Fitting a minibinder to the UPF0102 protein ENI80_12210

How can a small protein cover a greasy patch while satisfying the polar groups around it? This site on ENI80_12210, a UPF0102 protein from Gammaproteobacteria, poses that problem: nonpolar side chains lie among charges and exposed backbone, and any polar group that loses its water needs a new partner.

The target sequence is MKRKTLKPPHLIQGQLAEKQGYRFLRRQGLRLLERNYNSRYGEIDLIMEDGKTVVFVEVRYRNSTHYGGAIESIDQHKQRRLHHTAEHFLQTQKKYSARPCRFDVIAIGPDKQGNPRVQWIPNAF

Our 66-residue starting binder is MTPLRQMRRINRILQKRGYRPVPRTADGDIVFDLYRLDGSARDPEEAKSRYLKRLSAEELEALMAQ

Structure prediction before any mutation:
Amino acid sequence: MKRKTLKPPHLIQGQLAEKQGYRFLRRQGLRLLERNYNSRYGEIDLIMEDGKTVVFVEVRYRNSTHYGGAIESIDQHKQRRLHHTAEHFLQTQKKYSARPCRFDVIAIGPDKQGNPRVQWIPNAF
Amino acid sequence: MTPLRQMRRINRILQKRGYRPVPRTADGDIVFDLYRLDGSARDPEEAKSRYLKRLSAEELEALMAQ
């Protein structure tokens, strides 16, 4: 093999999408609190601050060419894990525990013209 | 009830009715920017393109009761 593949393509796209999502939210004025926050219940990609609101962010890569219909809601099992992980963060971070909070979804992938596009769904679930 | 659980309940009630309330802070108060969930907007940035109005907490509770 003359050429090496460092990582599977879907892992590389996920890491790029998370970086793009972070940069997008920074441009919207959100501040980063944590990245890849882990608990025994699951993992949250980004935890951001929007004013006084704590924002738990799931970043997803769109891998479908069907524009408009390619974005699906996060399934209930994933939502439950995200909620439990968010509770863990709030319980361990006293200064955020009483703040308003929400879950945002960032979907990233090409539009019809093949250009990178960010879809931001505030308070998605 | 925690703020996280409150938001989960609000979302469950209002999403069935095609609404997405987004909690914000304005002048120290909690407010909600109300959006449509469906894809009626033409713009690919649909999450923001169906903004309806800003609600106080009291107005949100009234909406939930309808």

Nothing here has been made or assayed, so every structure and binding effect is a prediction. The binder's first helix lies against the target's helix around E87, and its first strand runs alongside target R102 and N123. Each candidate carries replacements in the binder and is compared with the parent, the best design so far.

We begin with L4->E, M7->G and E45->Q, and computed binding goes down sharply. No reliable pose emerges. In the parent, binder L4 nestles among target A86, L90 and F103, so glutamate would probably bury a charge there, beside acidic E87. Glycine may also loosen the helix, and Q45 cannot keep the salt bridge to target R117.

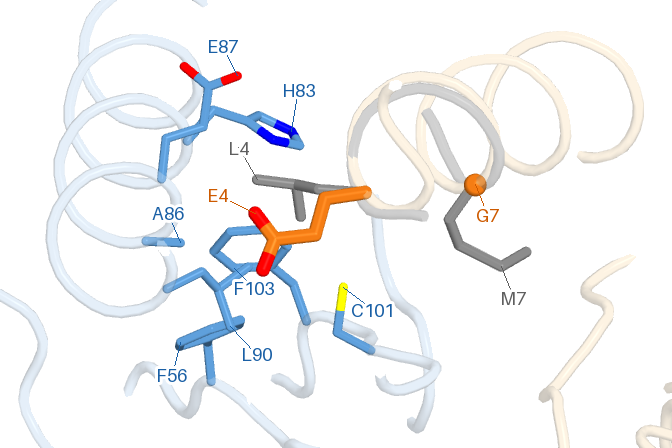
L4->E and M7->G are laid onto the parent's pose near target E87, L90 and F103, with old side chains gray, new ones orange and target residues blue. Only one of the repeated predictions is pictured each time, with dashes for its possible hydrogen bonds; the text counts only contacts that most of the models share.

R24->K with E45->M is predicted to strengthen binding, and becomes the parent. On the strand, lysine behaves as arginine did, pairing with target D50 while sitting near the like charge of R102. The larger change in contacts is in the binder's loop: the pose shifts, and M45 trades the bridge to target R117 for packing against S73, I74 and A124. The binder also gains contacts with target K52 and T53. Methionine's flexible, nonpolar chain plausibly suits its new surroundings, though either replacement could contribute.

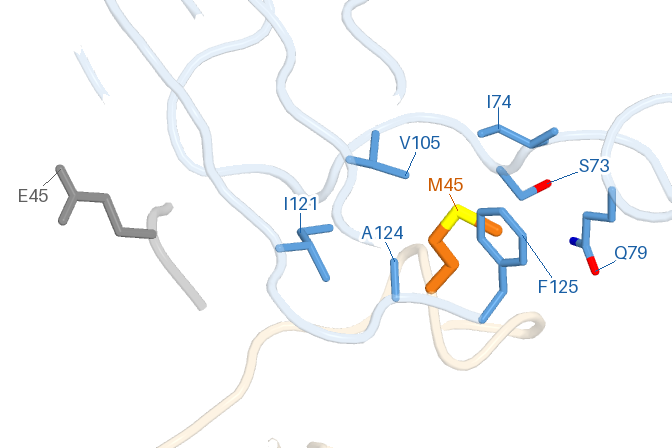
E45->M is shown near target S73, I74 and A124, with the old binder laid onto the new pose.

Next come N11->D, P21->L and M45->F, which score far below the parent and leave the pose uncertain. Binder N11 hydrogen-bonds to target N123 and the backbone of F125, and aspartate lacks its donor group. Leucine frees the backbone at P21, which also bonds to target N123, while a rigid ring may not fit where methionine did.

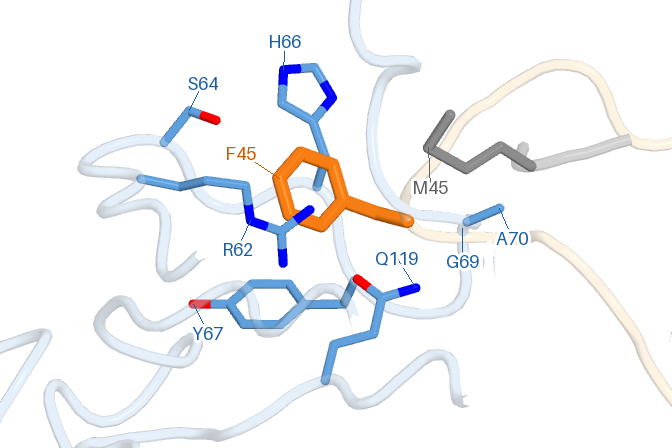
M45->F is laid onto the parent's pose, with target R62, H66 and Y67 drawn.

With L4->F, R5->Q and T25->I, predicted binding is much weaker. Phenylalanine reaches more of the target patch, adding H83 and C101, but polar contacts suffer. Q5 only grazes target E87, where arginine made a salt bridge, and I25 has no hydroxyl to bond with the backbone of target K52. Those losses may outweigh the extra packing.

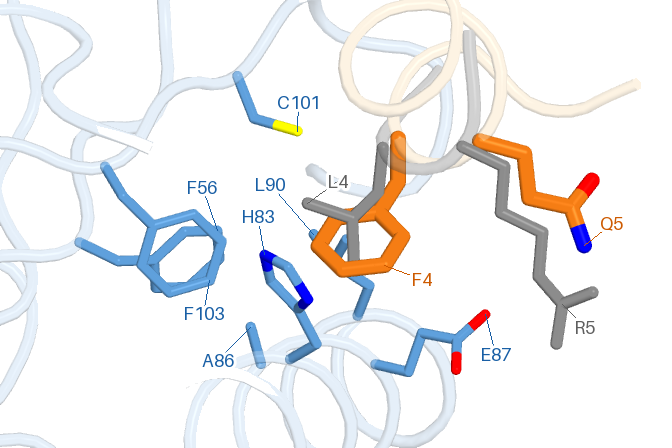
L4->F and R5->Q are shown with target H83, E87, L90 and F103.

The pair R5->Q and R42->P is expected to reduce affinity greatly. Again the bridge to target E87 goes. Loop residue R42 had no lasting contact, and proline merely brushes target W120 and I121, but the pose moves and binder M45 loses target S73 and A124. Either the missing charge or a stiffened loop could be responsible.

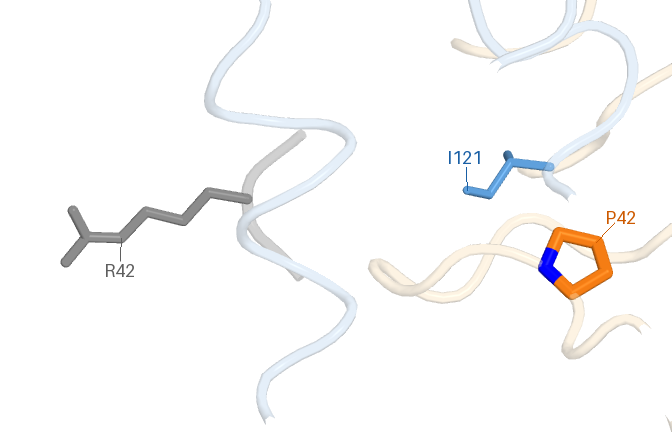
R42->P is shown near target I121, with the old binder laid onto the new pose.

For D43->N with E46->Q, computed binding falls steeply, and the binder finds no dependable placement. Both loop acids touch target S73 in the parent, with E46 hydrogen-bonding to its side chain and backbone. Amides are similar in size but generally poorer acceptors, which may matter here.

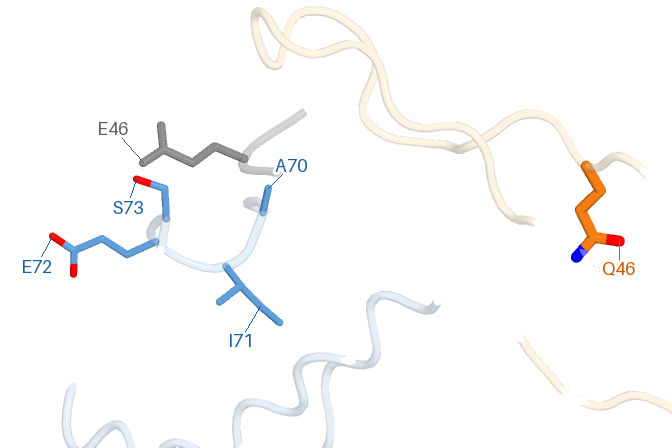
E46->Q is laid onto the parent's pose beside target I71, E72 and S73.

Now take L4->I, R8->L and E46->Y. This candidate scores above the parent, and all its replacements carry forward. I4 adds target H83 and C101 to its contacts. L8 rests against target H83 as arginine did, but without a charge. Y46 gives up target S73 to lie against I71 and I121 and hydrogen-bond to the backbone of E72, a natural arrangement for a ring with a polar tip. Some hydrogen bonds elsewhere disappear, so better nonpolar fit may be compensating.

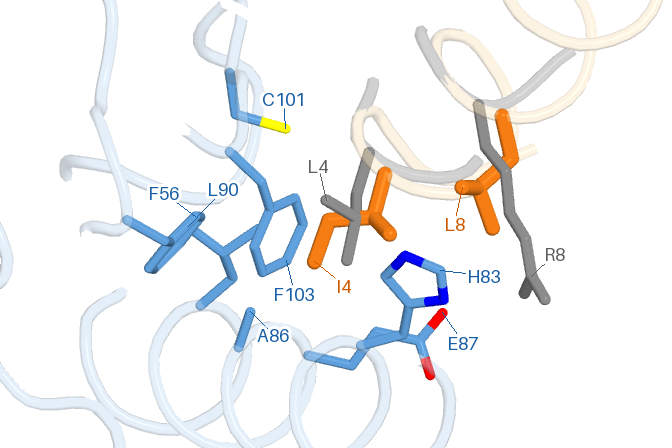
L4->I and R8->L are shown against target H83, A86, L90 and F103.

I4->L, M7->Q and L8->R together are predicted to weaken binding severely. Locally, little changes: L4 loses target C101, Q7 is as peripheral as methionine was, and R8 still meets target H83. Farther off, binder P23 and T25 lose their hydrogen bonds to target R102 and K52, suggesting a less well seated strand.

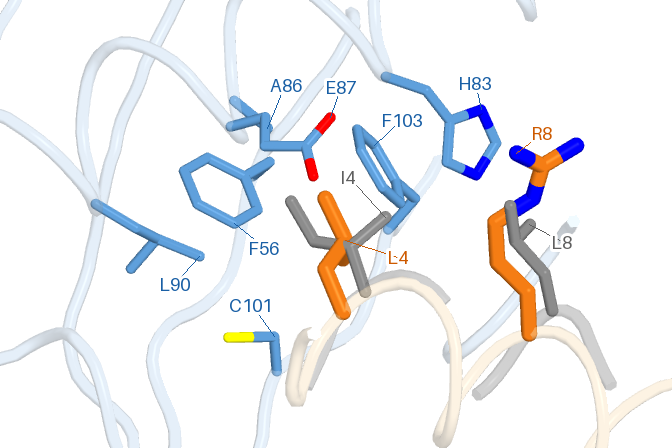
I4->L and L8->R are shown with target H83, E87, C101 and F103.

With just I4->L and L8->R, predicted binding is weaker than the parent's, though by less. Both positions keep their target partners. Binder N11 regains the backbone of target F125, while P3 loses target R99. These contacts do not readily explain the decline.

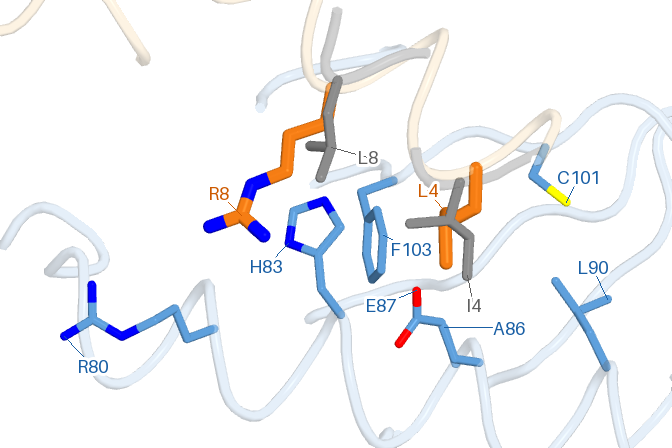
I4->L and L8->R are shown with target R80, H83, L90 and F103.

D43->N with Y46->Q scores far below the parent, with no trustworthy pose. Binder D43 now hydrogen-bonds to target S73, and asparagine may do so less well. Glutamine, meanwhile, offers no ring to cover target I71 and I121.

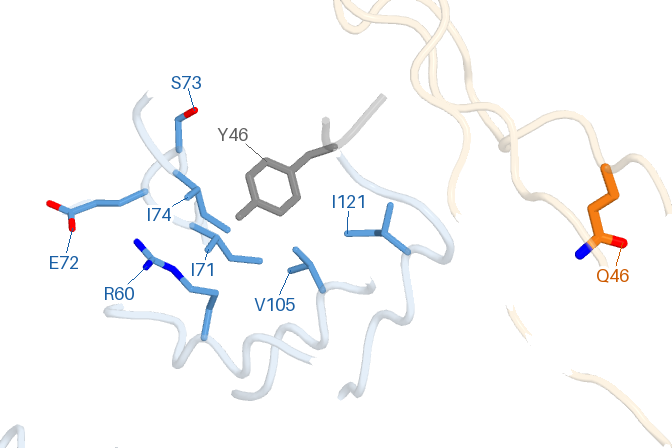
Y46->Q is laid onto the parent's pose near target I71, E72 and I121.

When we combine P3->M, P23->Q and D43->L, computed binding drops a long way and the pose is unresolved. In the parent, binder P3 sits against target A98 and R99, and P23 lies against R102 and N123 with a backbone hydrogen bond to R102. Flexible residues may hold these shapes less well, and leucine's side chain cannot hydrogen-bond to target S73.

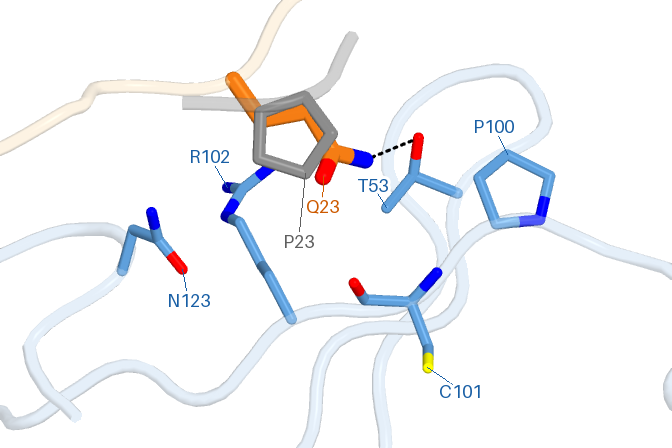
P23->Q is shown beside target P100, R102 and N123.

I4->L with M7->Q is expected to enhance affinity, giving us a new parent. L4 touches less than isoleucine did but keeps target A86, E87, L90 and F103, while Q7 remains at the fringe. The gains are elsewhere: binder N11 recovers the backbone of target F125, and R20 and V22 settle against target N123. This candidate differs from the much poorer I4->L, M7->Q, L8->R candidate only at position 8, so here leucine is clearly favored over arginine, perhaps because target H83 prefers an uncharged neighbor. Q7 is no general benefit, since it lowered computed binding when R8 was present.

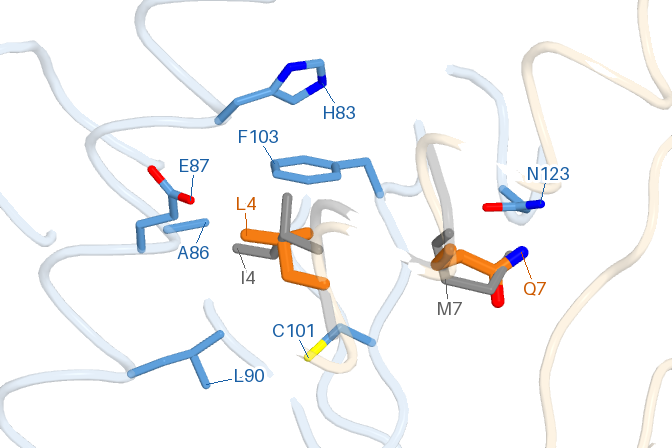
I4->L and M7->Q are shown with target L90, C101, F103 and N123.

R5->K with P23->A is predicted to weaken binding greatly, and no convincing pose is found. Lysine keeps the charge but may not match arginine's reach and geometry at target E87. Alanine removes the ring that lies against target R102 and N123. We cannot separate these effects.

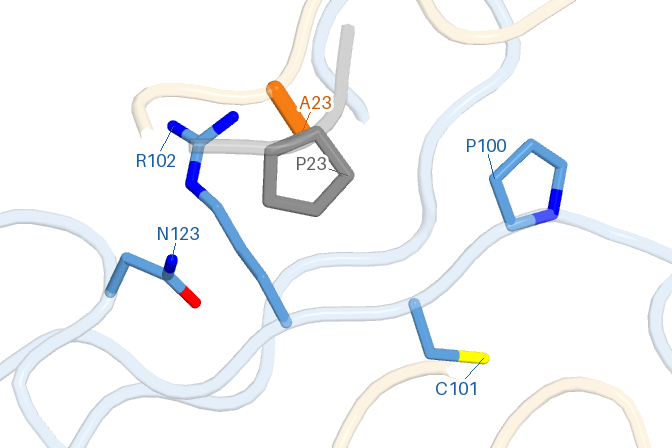
P23->A is shown with target C101, R102 and N123.

On this parent, D43->N and Y46->Q again send computed binding far down, without a credible pose. Here Y46 covers target I71 and I121 without bonding to E72, so the likely losses are that packing and the hydrogen bond from binder D43 to target S73.

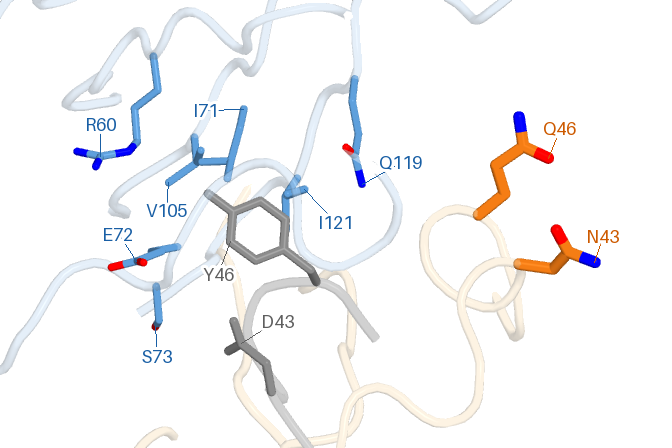
Y46->Q and D43->N are laid onto the parent's pose near target I71, S73 and I121.

For P3->T with N11->T, predicted binding is far weaker and the placement is in doubt. Threonine puts a hydroxyl where proline met target A98 and R99. At position 11 it is shorter than asparagine, and probably cannot engage both target N123 and the backbone of F125.

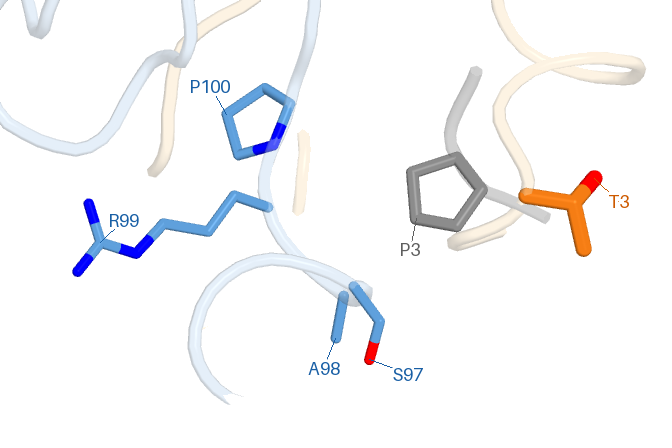
P3->T is shown beside target S97, A98, R99 and P100.

L8->R, K16->P and Y35->Q score far below the parent, with no well-defined pose. Arginine returns beside target H83, where it has fared poorly before. Binder K16 and Y35 make no lasting target contact, but proline in a helix and the loss of a strand's aromatic ring could both disturb the binder's own fold.

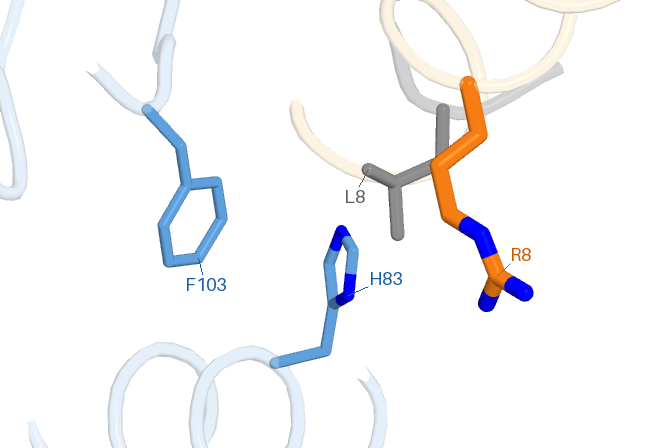
L8->R is shown with target H83 and F103.

The best design overall is therefore the one produced by I4->L and M7->Q. It scores far above the start and has a confidently predicted interface, with the net replacements M7->Q, R8->L, R24->K, E45->M and E46->Y.

Its sequence is MTPLRQQLRINRILQKRGYRPVPKTADGDIVFDLYRLDGSARDPMYAKSRYLKRLSAEELEALMAQ

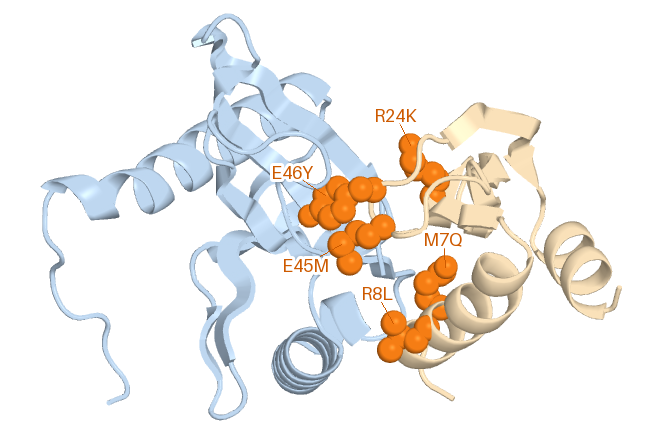
The whole final complex shows the target in pale blue and the binder in pale orange, with side chains that differ from the start as orange spheres.

So what does this target want? On the binder's helix, the predictions favor an aliphatic residue at position 4 against target A86, L90 and F103, leucine at 8 against H83, arginine at 5 for E87, and asparagine at 11 for N123 and F125. They favor keeping the prolines at 3, 21 and 23, the latter two making backbone bonds to target N123 and R102, along with a positive residue at 24 for D50 and threonine at 25 for K52. In the loop, they favor aspartate at 43 for target S73, methionine at 45, which ends up against I74 and F125, and tyrosine at 46 over I71 and I121.

The predictions argue most directly against arginine at 8. More tentatively, since replacements came in groups, they discourage burying an acid at 4, giving up arginine at 5, putting amides at 43 and 46, and introducing glycine or proline into the helix. Extra contact alone is a poor guide, as the better-scoring designs pair nonpolar packing with well-placed polar partners.